The target is the class Ib ribonucleoside-diphosphate reductase assembly flavoprotein NrdI from Enterococcus.

Target sequence: MNLLYISISGNTRSFAKRIQQHSEIMHQENPDFPIIQLKEIHDNSPFEKEESPYFVSLPTYLEGGNGVDSGDQEILTQSMREYIEYAENAALCLGVIGSGNKNFGHQYCLTAKQYAAQFDVPVVADFELRGNQKEIEQIYQKLATIWFNHETTNKK

Starting minibinder sequence: NNGMTPKELGEYVLANVERYTVEEILEYAGEAIRTIEASPDPALVASARAGFKPLVEAEKIARERRRRAAQ

Modelled complex:
Amino acid sequence: MNLLYISISGNTRSFAKRIQQHSEIMHQENPDFPIIQLKEIHDNSPFEKEESPYFVSLPTYLEGGNGVDSGDQEILTQSMREYIEYAENAALCLGVIGSGNKNFGHQYCLTAKQYAAQFDVPVVADFELRGNQKEIEQIYQKLATIWFNHETTNKK
Amino acid sequence: NNGMTPKELGEYVLANVERYTVEEILEYAGEAIRTIEASPDPALVASARAGFKPLVEAEKIARERRRRAAQ
Repeated sequence: MNLLYISISGNTRSFAKRIQQHSEIMHQENPDFPIIQLKEIHDNSPFEKEESPYFVSLPTYLEGGNGVDSGDQEILTQSMREYIEYAENAALCLGVIGSGNKNFGHQYCLTAKQYAAQFDVPVVADFELRGNQKEIEQIYQKLATIWFNHETTNKK
Repeated sequence: NNGMTPKELGEYVLANVERYTVEEILEYAGEAIRTIEASPDPALVASARAGFKPLVEAEKIARERRRRAAQ
């Protein structure tokens, strides 16, 4: 089960590593639970064709709006959007996980909502900053459920 | 530790944006965000917020410059 992420301050990277570790625990308890495979997207990452379904995790950085009724412009994370737009990658995206940073205003997880709208995928989950352990466990369960449903529907 | 406040650093990077890559600017933006989120010093947080705005502008300029160079 593939998880692509972009991290600016390190919070999304911390979340990604901890949910991946949780996936290993779940898999050890029951081999039917998928292990998460991580891929960090940096600004200088080469554009590659994804060959398998994946989820995306990203923080929220915006300017120009108030998160309610004006045009909010994505900043800092555009490399992730461009990566998903590359080749046929958008067709393999199963959903987005957003994180909010309340220290930058009321635009909680708005970037993830913009991605979900652009790529016609669900916002699977959201969390503040790096997420706590309860959030890690709950989000893993949501990812695994979507992944199993996709595998049983589209693999056949 | 560089002798500049976070505000001064952000302003310096923007004023000298031709000398920085997108990735280098994003690293400074990440540092500013970590300060805003974690520092207990309100003056340092205020300085980092002030430096963050010019860092975002510098990133836009550097990204557009790279995009044009790739055409």

All structures and binding effects described here are computed predictions, not measurements.

## Mutant 1: positions 37 and 60

The starting binder serves as the first template, meaning the best design so far. This mutant has leucine in place of Glu37 and arginine in place of Lys60. Glu37, on helix 2, hydrogen-bonds to target Asn11 and rests against target Leu129, while Lys60, on helix 3, forms a salt bridge with target Glu63.

Modelling the pair suggests poorer binding, and neither substitution is kept. The mutant cannot be placed reliably on the target. Leucine cannot reproduce the hydrogen bond, which may matter, but the arginine could also be responsible.

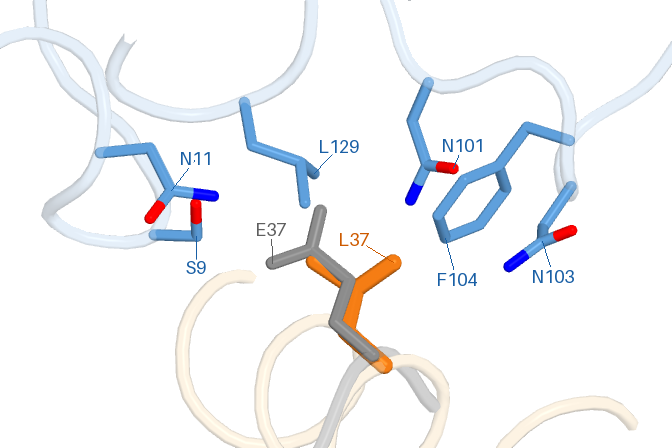
Leucine (orange) in place of binder Glu37 (gray), with target residues including Asn11, Asn101 and Leu129 in blue. These views use one predicted model apiece and draw its polar contacts as dashes; the discussion ignores those that don't recur across predictions.

## Mutant 2: position 34

The binder receives glutamate in place of Arg34, a helix 2 residue that lies against target Ser9 and hydrogen-bonds to its backbone.

Introducing glutamate decreases the predicted affinity, so Arg34 stays. No dependable bound arrangement emerges. Arginine can donate hydrogen bonds to a backbone carbonyl whereas a carboxylate cannot, so the substitution probably removes an attachment to this target loop.

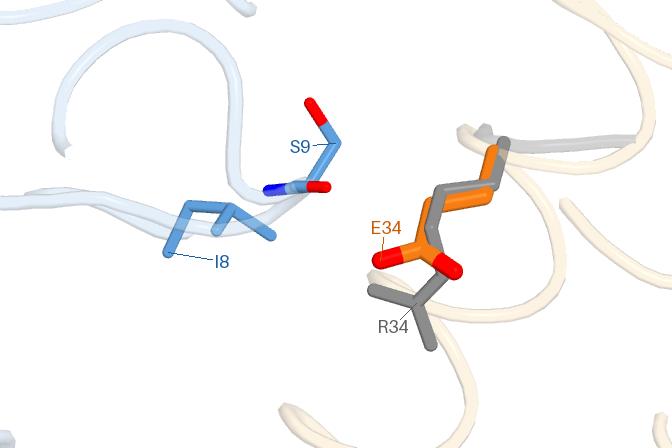
Glutamate in place of binder Arg34, beside target Ile8 and Ser9.

## Mutant 3: position 49

This mutant has aspartate in place of Arg49, on binder helix 3, which makes no persistent contact with the target in the template.

Its modelled grip neither tightens nor loosens appreciably, and the template is retained. Aspartate also finds no regular partner, which may be why the charge reversal is tolerated.

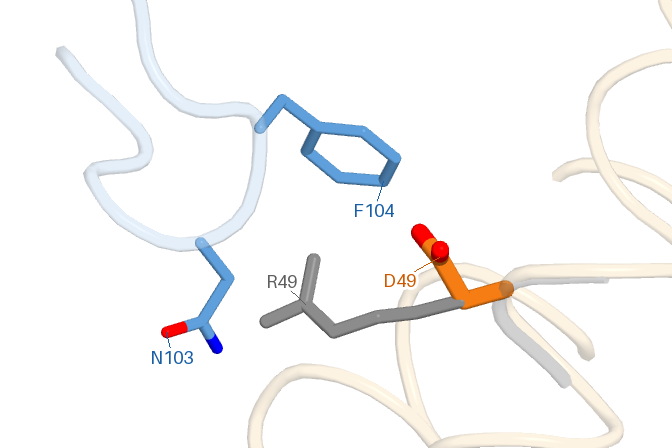
Aspartate in place of binder Arg49, with target Asn103 and Phe104.

## Mutant 4: positions 26 and 34

Binder helix 2 takes alanine in place of Leu26 and phenylalanine in place of Arg34. Leu26 sits against target Asp43 and Leu76, and Arg34 bonds to the backbone of target Ser9.

In the prediction, the combination seems to hurt binding, and it is dropped. The geometry of the complex is uncertain. Alanine offers less packing surface and the phenylalanine side chain has no hydrogen-bond donor, so either could contribute.

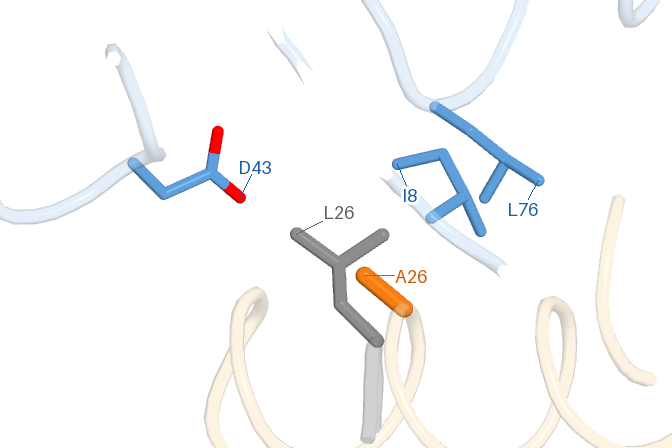
Alanine in place of binder Leu26, with target Ile8, Asp43 and Leu76.

## Mutant 5: positions 52 and 63

Binder helix 3 carries leucine in place of Phe52 and alanine in place of Arg63. Phe52 contacts target Ile75 and Leu76, and Arg63 forms a salt bridge with target Asp43.

The computed affinity trails that of the template, which stands. The model settles on no reliable orientation. Reduced coverage of the hydrophobic loop and loss of a charge pair are both plausible causes, and this mutant does not separate them.

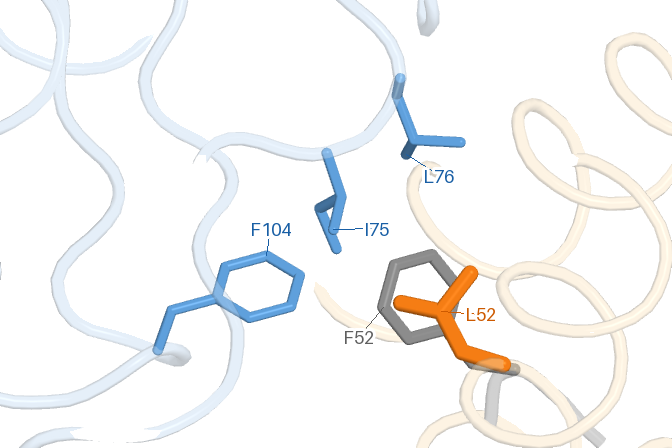
Leucine in place of binder Phe52, with target Ile75, Leu76 and Phe104.

## Mutant 6: positions 31 and 38

The substitutions are arginine in place of Glu31 and threonine in place of Ala38, both on binder helix 2. Neither original residue consistently touches the target.

This mutant is predicted to bind much like the template and is not carried forward. The new side chains also lack lasting contacts, suggesting that even an interface helix has positions with little role in recognition.

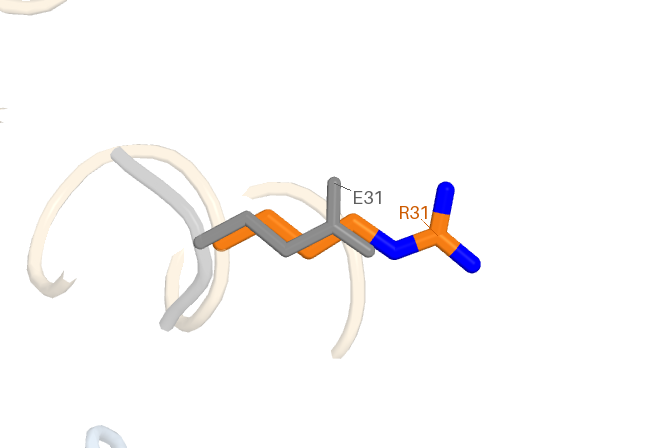
Arginine in place of binder Glu31, with no target residue near enough to show.

## Mutant 7: positions 23 and 59

The binder has arginine in place of Glu23 on helix 2 and tyrosine in place of Glu59 on helix 3. Glu23 hydrogen-bonds to target Asn44, and Glu59 only grazes target Leu76 and Gln78.

Modelling these substitutions suggests far better binding, and the mutant becomes the template. Tyr59 lies against target Leu76 and Gln78, hydrogen-bonding to the Leu76 backbone and to Gln78, while Arg23 just brushes target Asp43 and Asn44. Binder Arg63 switches its salt bridge from target Asp43 to Glu82, binder Arg66 gains a hydrogen bond to the Asp43 backbone, and binder Phe52 loses contact with target Ile75.

The tyrosine plausibly fills space that glutamate left open, and a positive charge at position 23 should suit the nearby Asp43. This comparison alone cannot divide the credit.

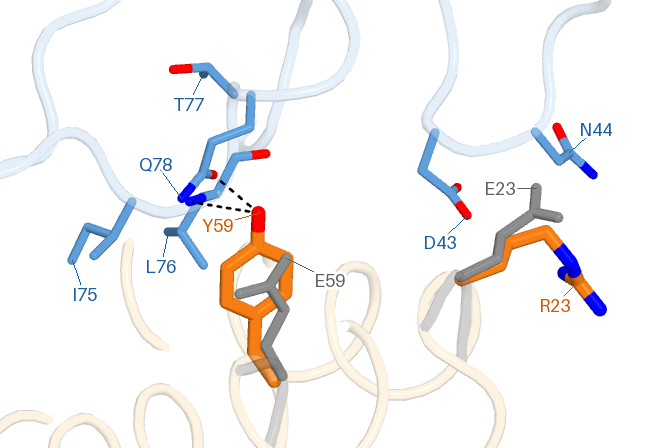
Tyrosine in place of binder Glu59 and arginine in place of binder Glu23, with target residues including Asp43, Asn44, Leu76 and Gln78.

## Mutant 8: position 26

The new template receives threonine in place of Leu26, whose side chain meets target Asp43 and Leu76.

Introducing threonine increases the predicted affinity, and this mutant is adopted as the template. Thr26 contacts target Ile8 and hydrogen-bonds to target Asp43. Binder Arg23 now settles against target His42 and Asn44, and binder Ala29 against target Leu76. Threonine appears to match this mixed surface, offering a hydroxyl to the carboxylate and a small nonpolar face to the isoleucine.

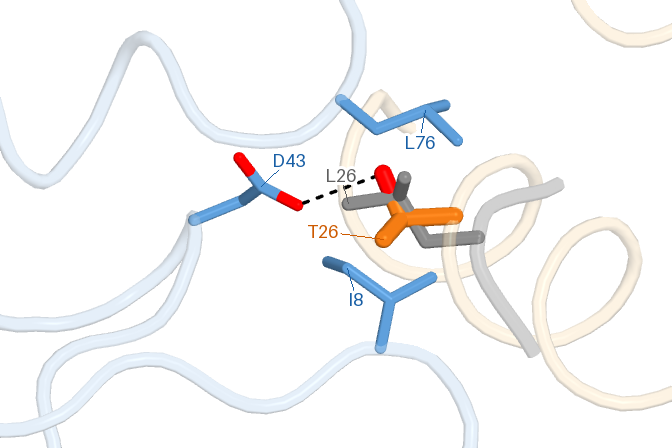
Threonine in place of binder Leu26, with target Ile8, Asp43 and Leu76.

## Mutant 9: position 30

This mutant has isoleucine in place of Gly30, where binder helix 2 lightly touches target Ile8 and Ser9.

Its modelled grip loosens sharply, so glycine is retained. No trustworthy complex is obtained. The likely reason is steric, since a branched side chain would have little room where the helix passes so near the target loop.

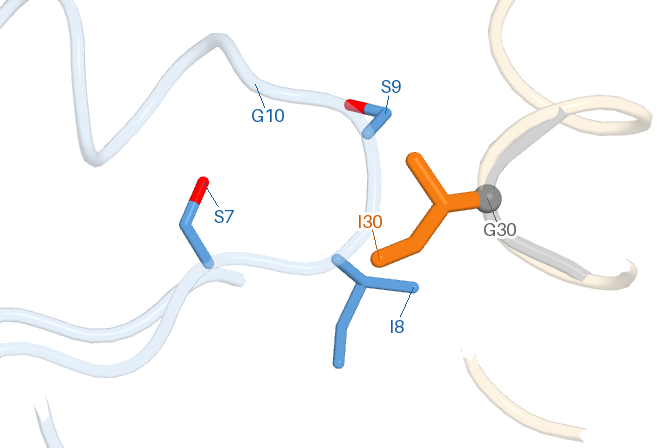
Isoleucine in place of binder Gly30, superimposed on the template's pose, with target Ser7, Ile8, Ser9 and Gly10.

## Mutant 10: position 18

Binder helix 1 takes glutamine in place of Glu18, which has no regular partner on the target.

The substitution seems neutral for predicted binding and is not kept. Glutamine likewise stays clear of the interface, so the lost charge is probably too distant to matter.

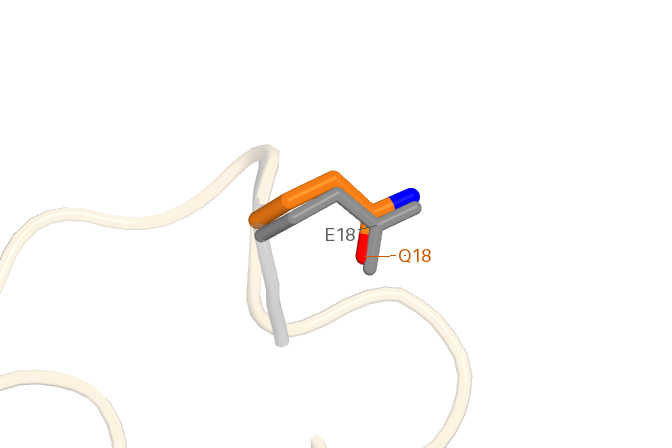
Glutamine in place of binder Glu18, with no target residue within drawing range.

## Mutant 11: position 65

The substitution is alanine in place of Arg65, a residue of binder helix 3 without sustained target contact.

The computed affinity roughly equals that of the template, which is unchanged. Alanine makes no stable contact either, and the long charged side chain appears dispensable for binding.

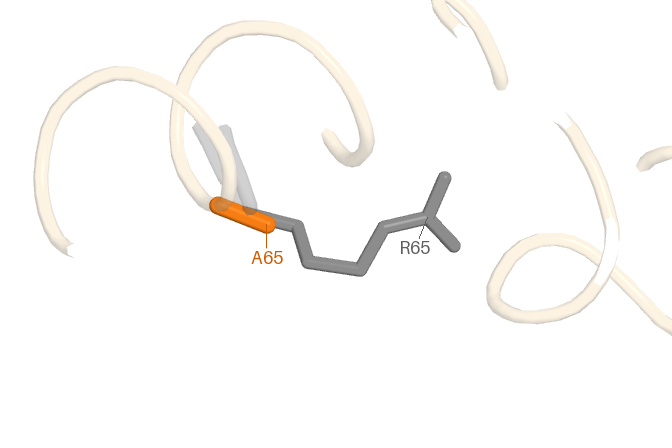
Alanine in place of binder Arg65, with no target residue close enough to appear.

## Mutant 12: position 23

Glutamate in place of Arg23 restores the binder's starting residue. In the template, the arginine lies along target His42, Asp43 and Asn44.

This mutant is expected to bind far more loosely and is discarded. Glu23 touches and hydrogen-bonds to Asn44 but no longer rests against His42 or Asp43. Repulsion from Asp43 and reduced packing probably outweigh that bond. The reversion isolates position 23 as important in this template, although it leaves the separate contribution of binder Tyr59 unknown.

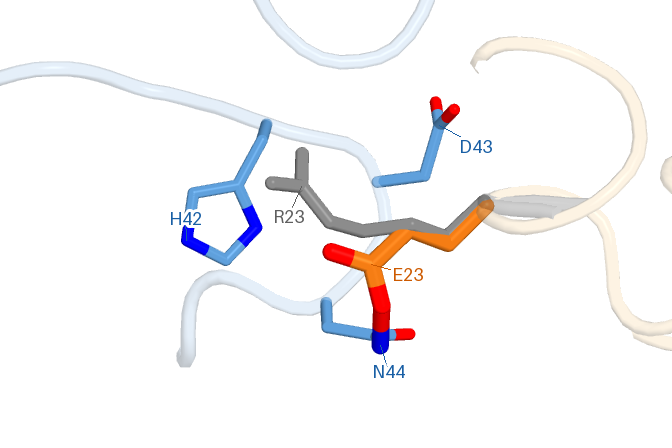
Glutamate in place of binder Arg23, with target His42, Asp43 and Asn44.

## Mutant 13: position 63

The binder carries glutamate in place of Arg63, which leans on target Gln78 and forms a salt bridge with target Glu82.

Modelling the substitution suggests much poorer binding, so Arg63 remains. Glu63 sits close to Glu82, presumably turning attraction into repulsion. Binder Arg66 gains a salt bridge with target Asp43, but this evidently does not compensate.

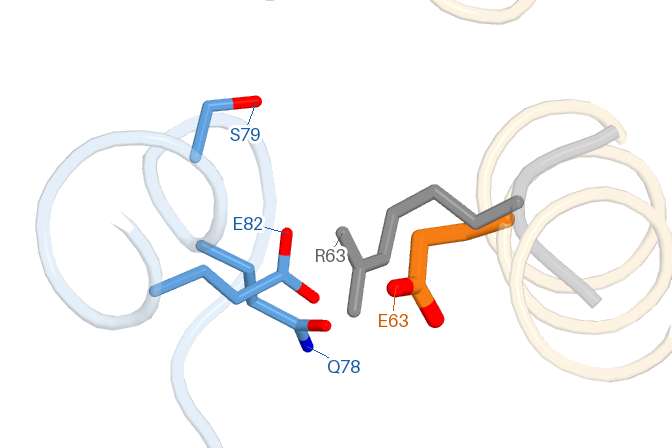
Glutamate in place of binder Arg63, with target Gln78, Ser79 and Glu82.

## Mutant 14: position 23

Here the binder has lysine in place of Arg23, which contacts target His42, Asp43 and Asn44.

Introducing lysine leaves the predicted affinity essentially unchanged, and the template keeps arginine. Lys23 reaches the same residues, although binder Glu37 loses a hydrogen bond to target Asn101. Together with the glutamate result, this suggests that the position needs a long, positive side chain, without a specific requirement for arginine.

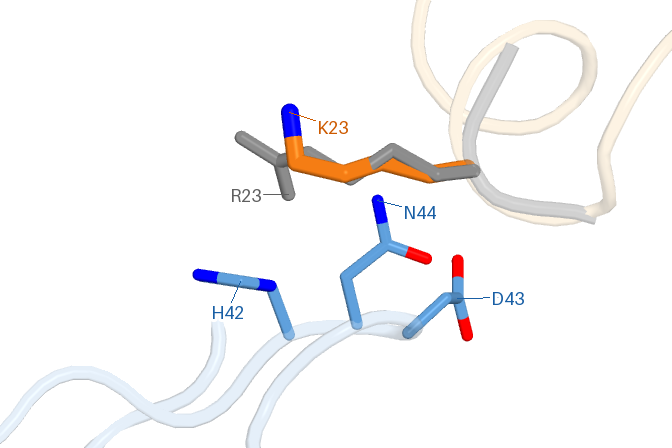
Lysine in place of binder Arg23, with target His42, Asp43 and Asn44.

## Mutant 15: position 49

This mutant has methionine in place of binder Arg49, which in the current template hydrogen-bonds to the backbone of target Asn103.

Its modelled grip is about as firm as before, and methionine is not adopted. The hydrogen bond disappears without a lasting replacement. As with aspartate earlier, the result implies that this position contributes little.

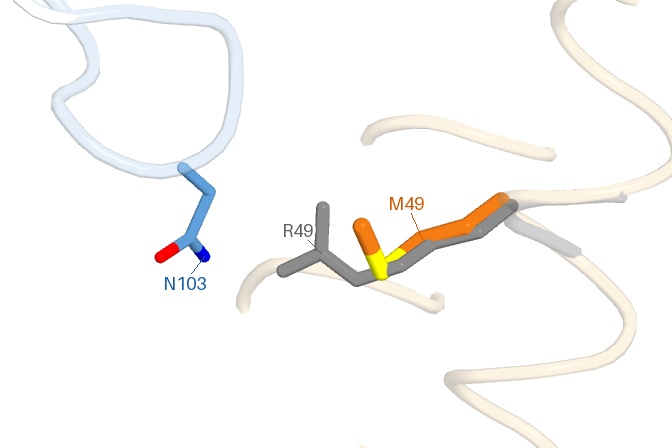
Methionine in place of binder Arg49, with target Asn103.

## Mutant 16: positions 26 and 53

The binder receives leucine in place of Thr26 and glutamate in place of Lys53. Thr26 touches target Ile8 and hydrogen-bonds to target Asp43, whereas Lys53, on helix 3, has no persistent target contact.

The pair seems to hurt predicted binding and is set aside. Leu26 meets target Asp43 and Leu76 without the hydrogen bond, and Glu53 remains unengaged. Binder Arg23, Ala29 and Tyr59 lose their packing with target Asn44, Leu76 and Ile75, respectively, while binder Arg66 gains a salt bridge with Asp43. Mutant 8 makes leucine the likelier cause, though an effect of Glu53 is not excluded.

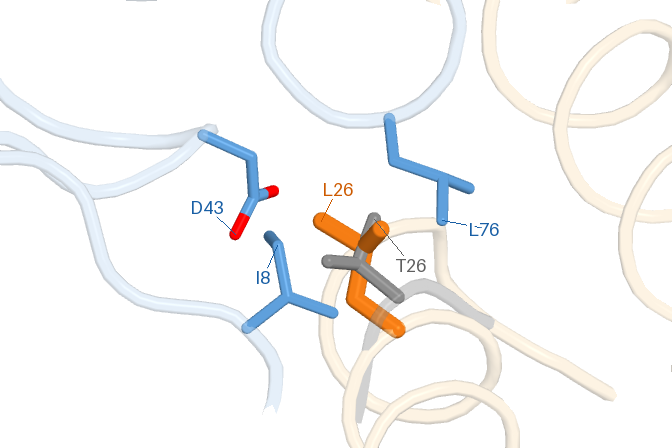
Leucine in place of binder Thr26, with target Ile8, Asp43 and Leu76.

## Mutant 17: positions 26 and 52

The binder has tryptophan in place of Thr26 and arginine in place of Phe52. Thr26 engages target Ile8 and Asp43, and Phe52 rests against target Leu76 and Phe104.

The computed affinity falls far behind that of the template, and neither substitution is kept. Trp26 spreads over target Ile6, Ile8, His42, Asp43 and Leu76 and hydrogen-bonds to the Leu76 backbone, while Arg52 merely skims target Leu62, Gly65 and Ile75. Binder Arg23 gains a hydrogen bond to target Asn44, and binder Glu37 trades its bond to target Asn101 for bonds to Ser9 and Tyr61. Binder Ile33 and Tyr59 lose contact with target Ser9 and Ile75, respectively.

The added contacts do not explain the decline. Placing a charge by a hydrophobic patch may be costly, the bulky tryptophan may disturb the seating of the helices, or both.

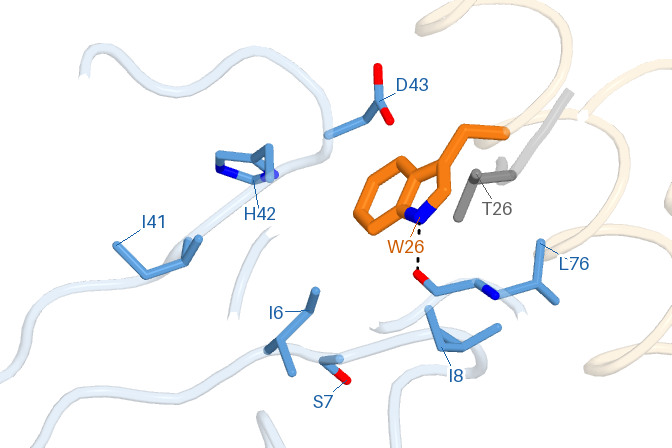
Tryptophan in place of binder Thr26, with target residues including Ile6, Ile8, His42, Asp43 and Leu76.

## Final design and target preferences

The best design is mutant 8, with arginine in place of Glu23, threonine in place of Leu26 and tyrosine in place of Glu59. It is predicted to bind far better than the starting binder, through a confidently modelled interface.

Final sequence: NNGMTPKELGEYVLANVERYTVREITEYAGEAIRTIEASPDPALVASARAGFKPLVEAYKIARERRRRAAQ

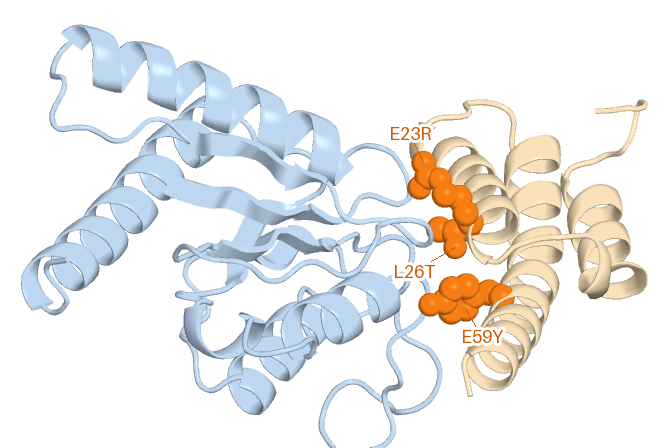
The final complex, with the target in pale blue, the binder in pale orange and side chains that differ from the start as orange spheres.

The predictions favor an interface carried by binder helices 2 and 3, with positive side chains facing the target's acidic residues: arginine or lysine at 23 by Asp43, and arginine at 63 by Glu82. Near target Ile8 and Ser9, they favor a small hydroxyl-bearing threonine at 26, glycine at 30 and a hydrogen-bond-donating arginine at 34.

Evidence from paired substitutions is less direct, but supports aromatic residues around target Leu76, namely phenylalanine at 52 and tyrosine at 59. It also supports keeping binder Glu37 by target Asn11 and Asn101, and binder Lys60 by target Glu63. Binder Val22, Ala29, Ile33, Ile36, Val56 and Arg66 complete the modelled interface but are untested.

The predictions disfavor glutamate at binder positions 23, 34 and 63, bulk at 30 and leucine at 26. The substitutions tried at 18, 31, 38, 49 and 65 make little predicted difference.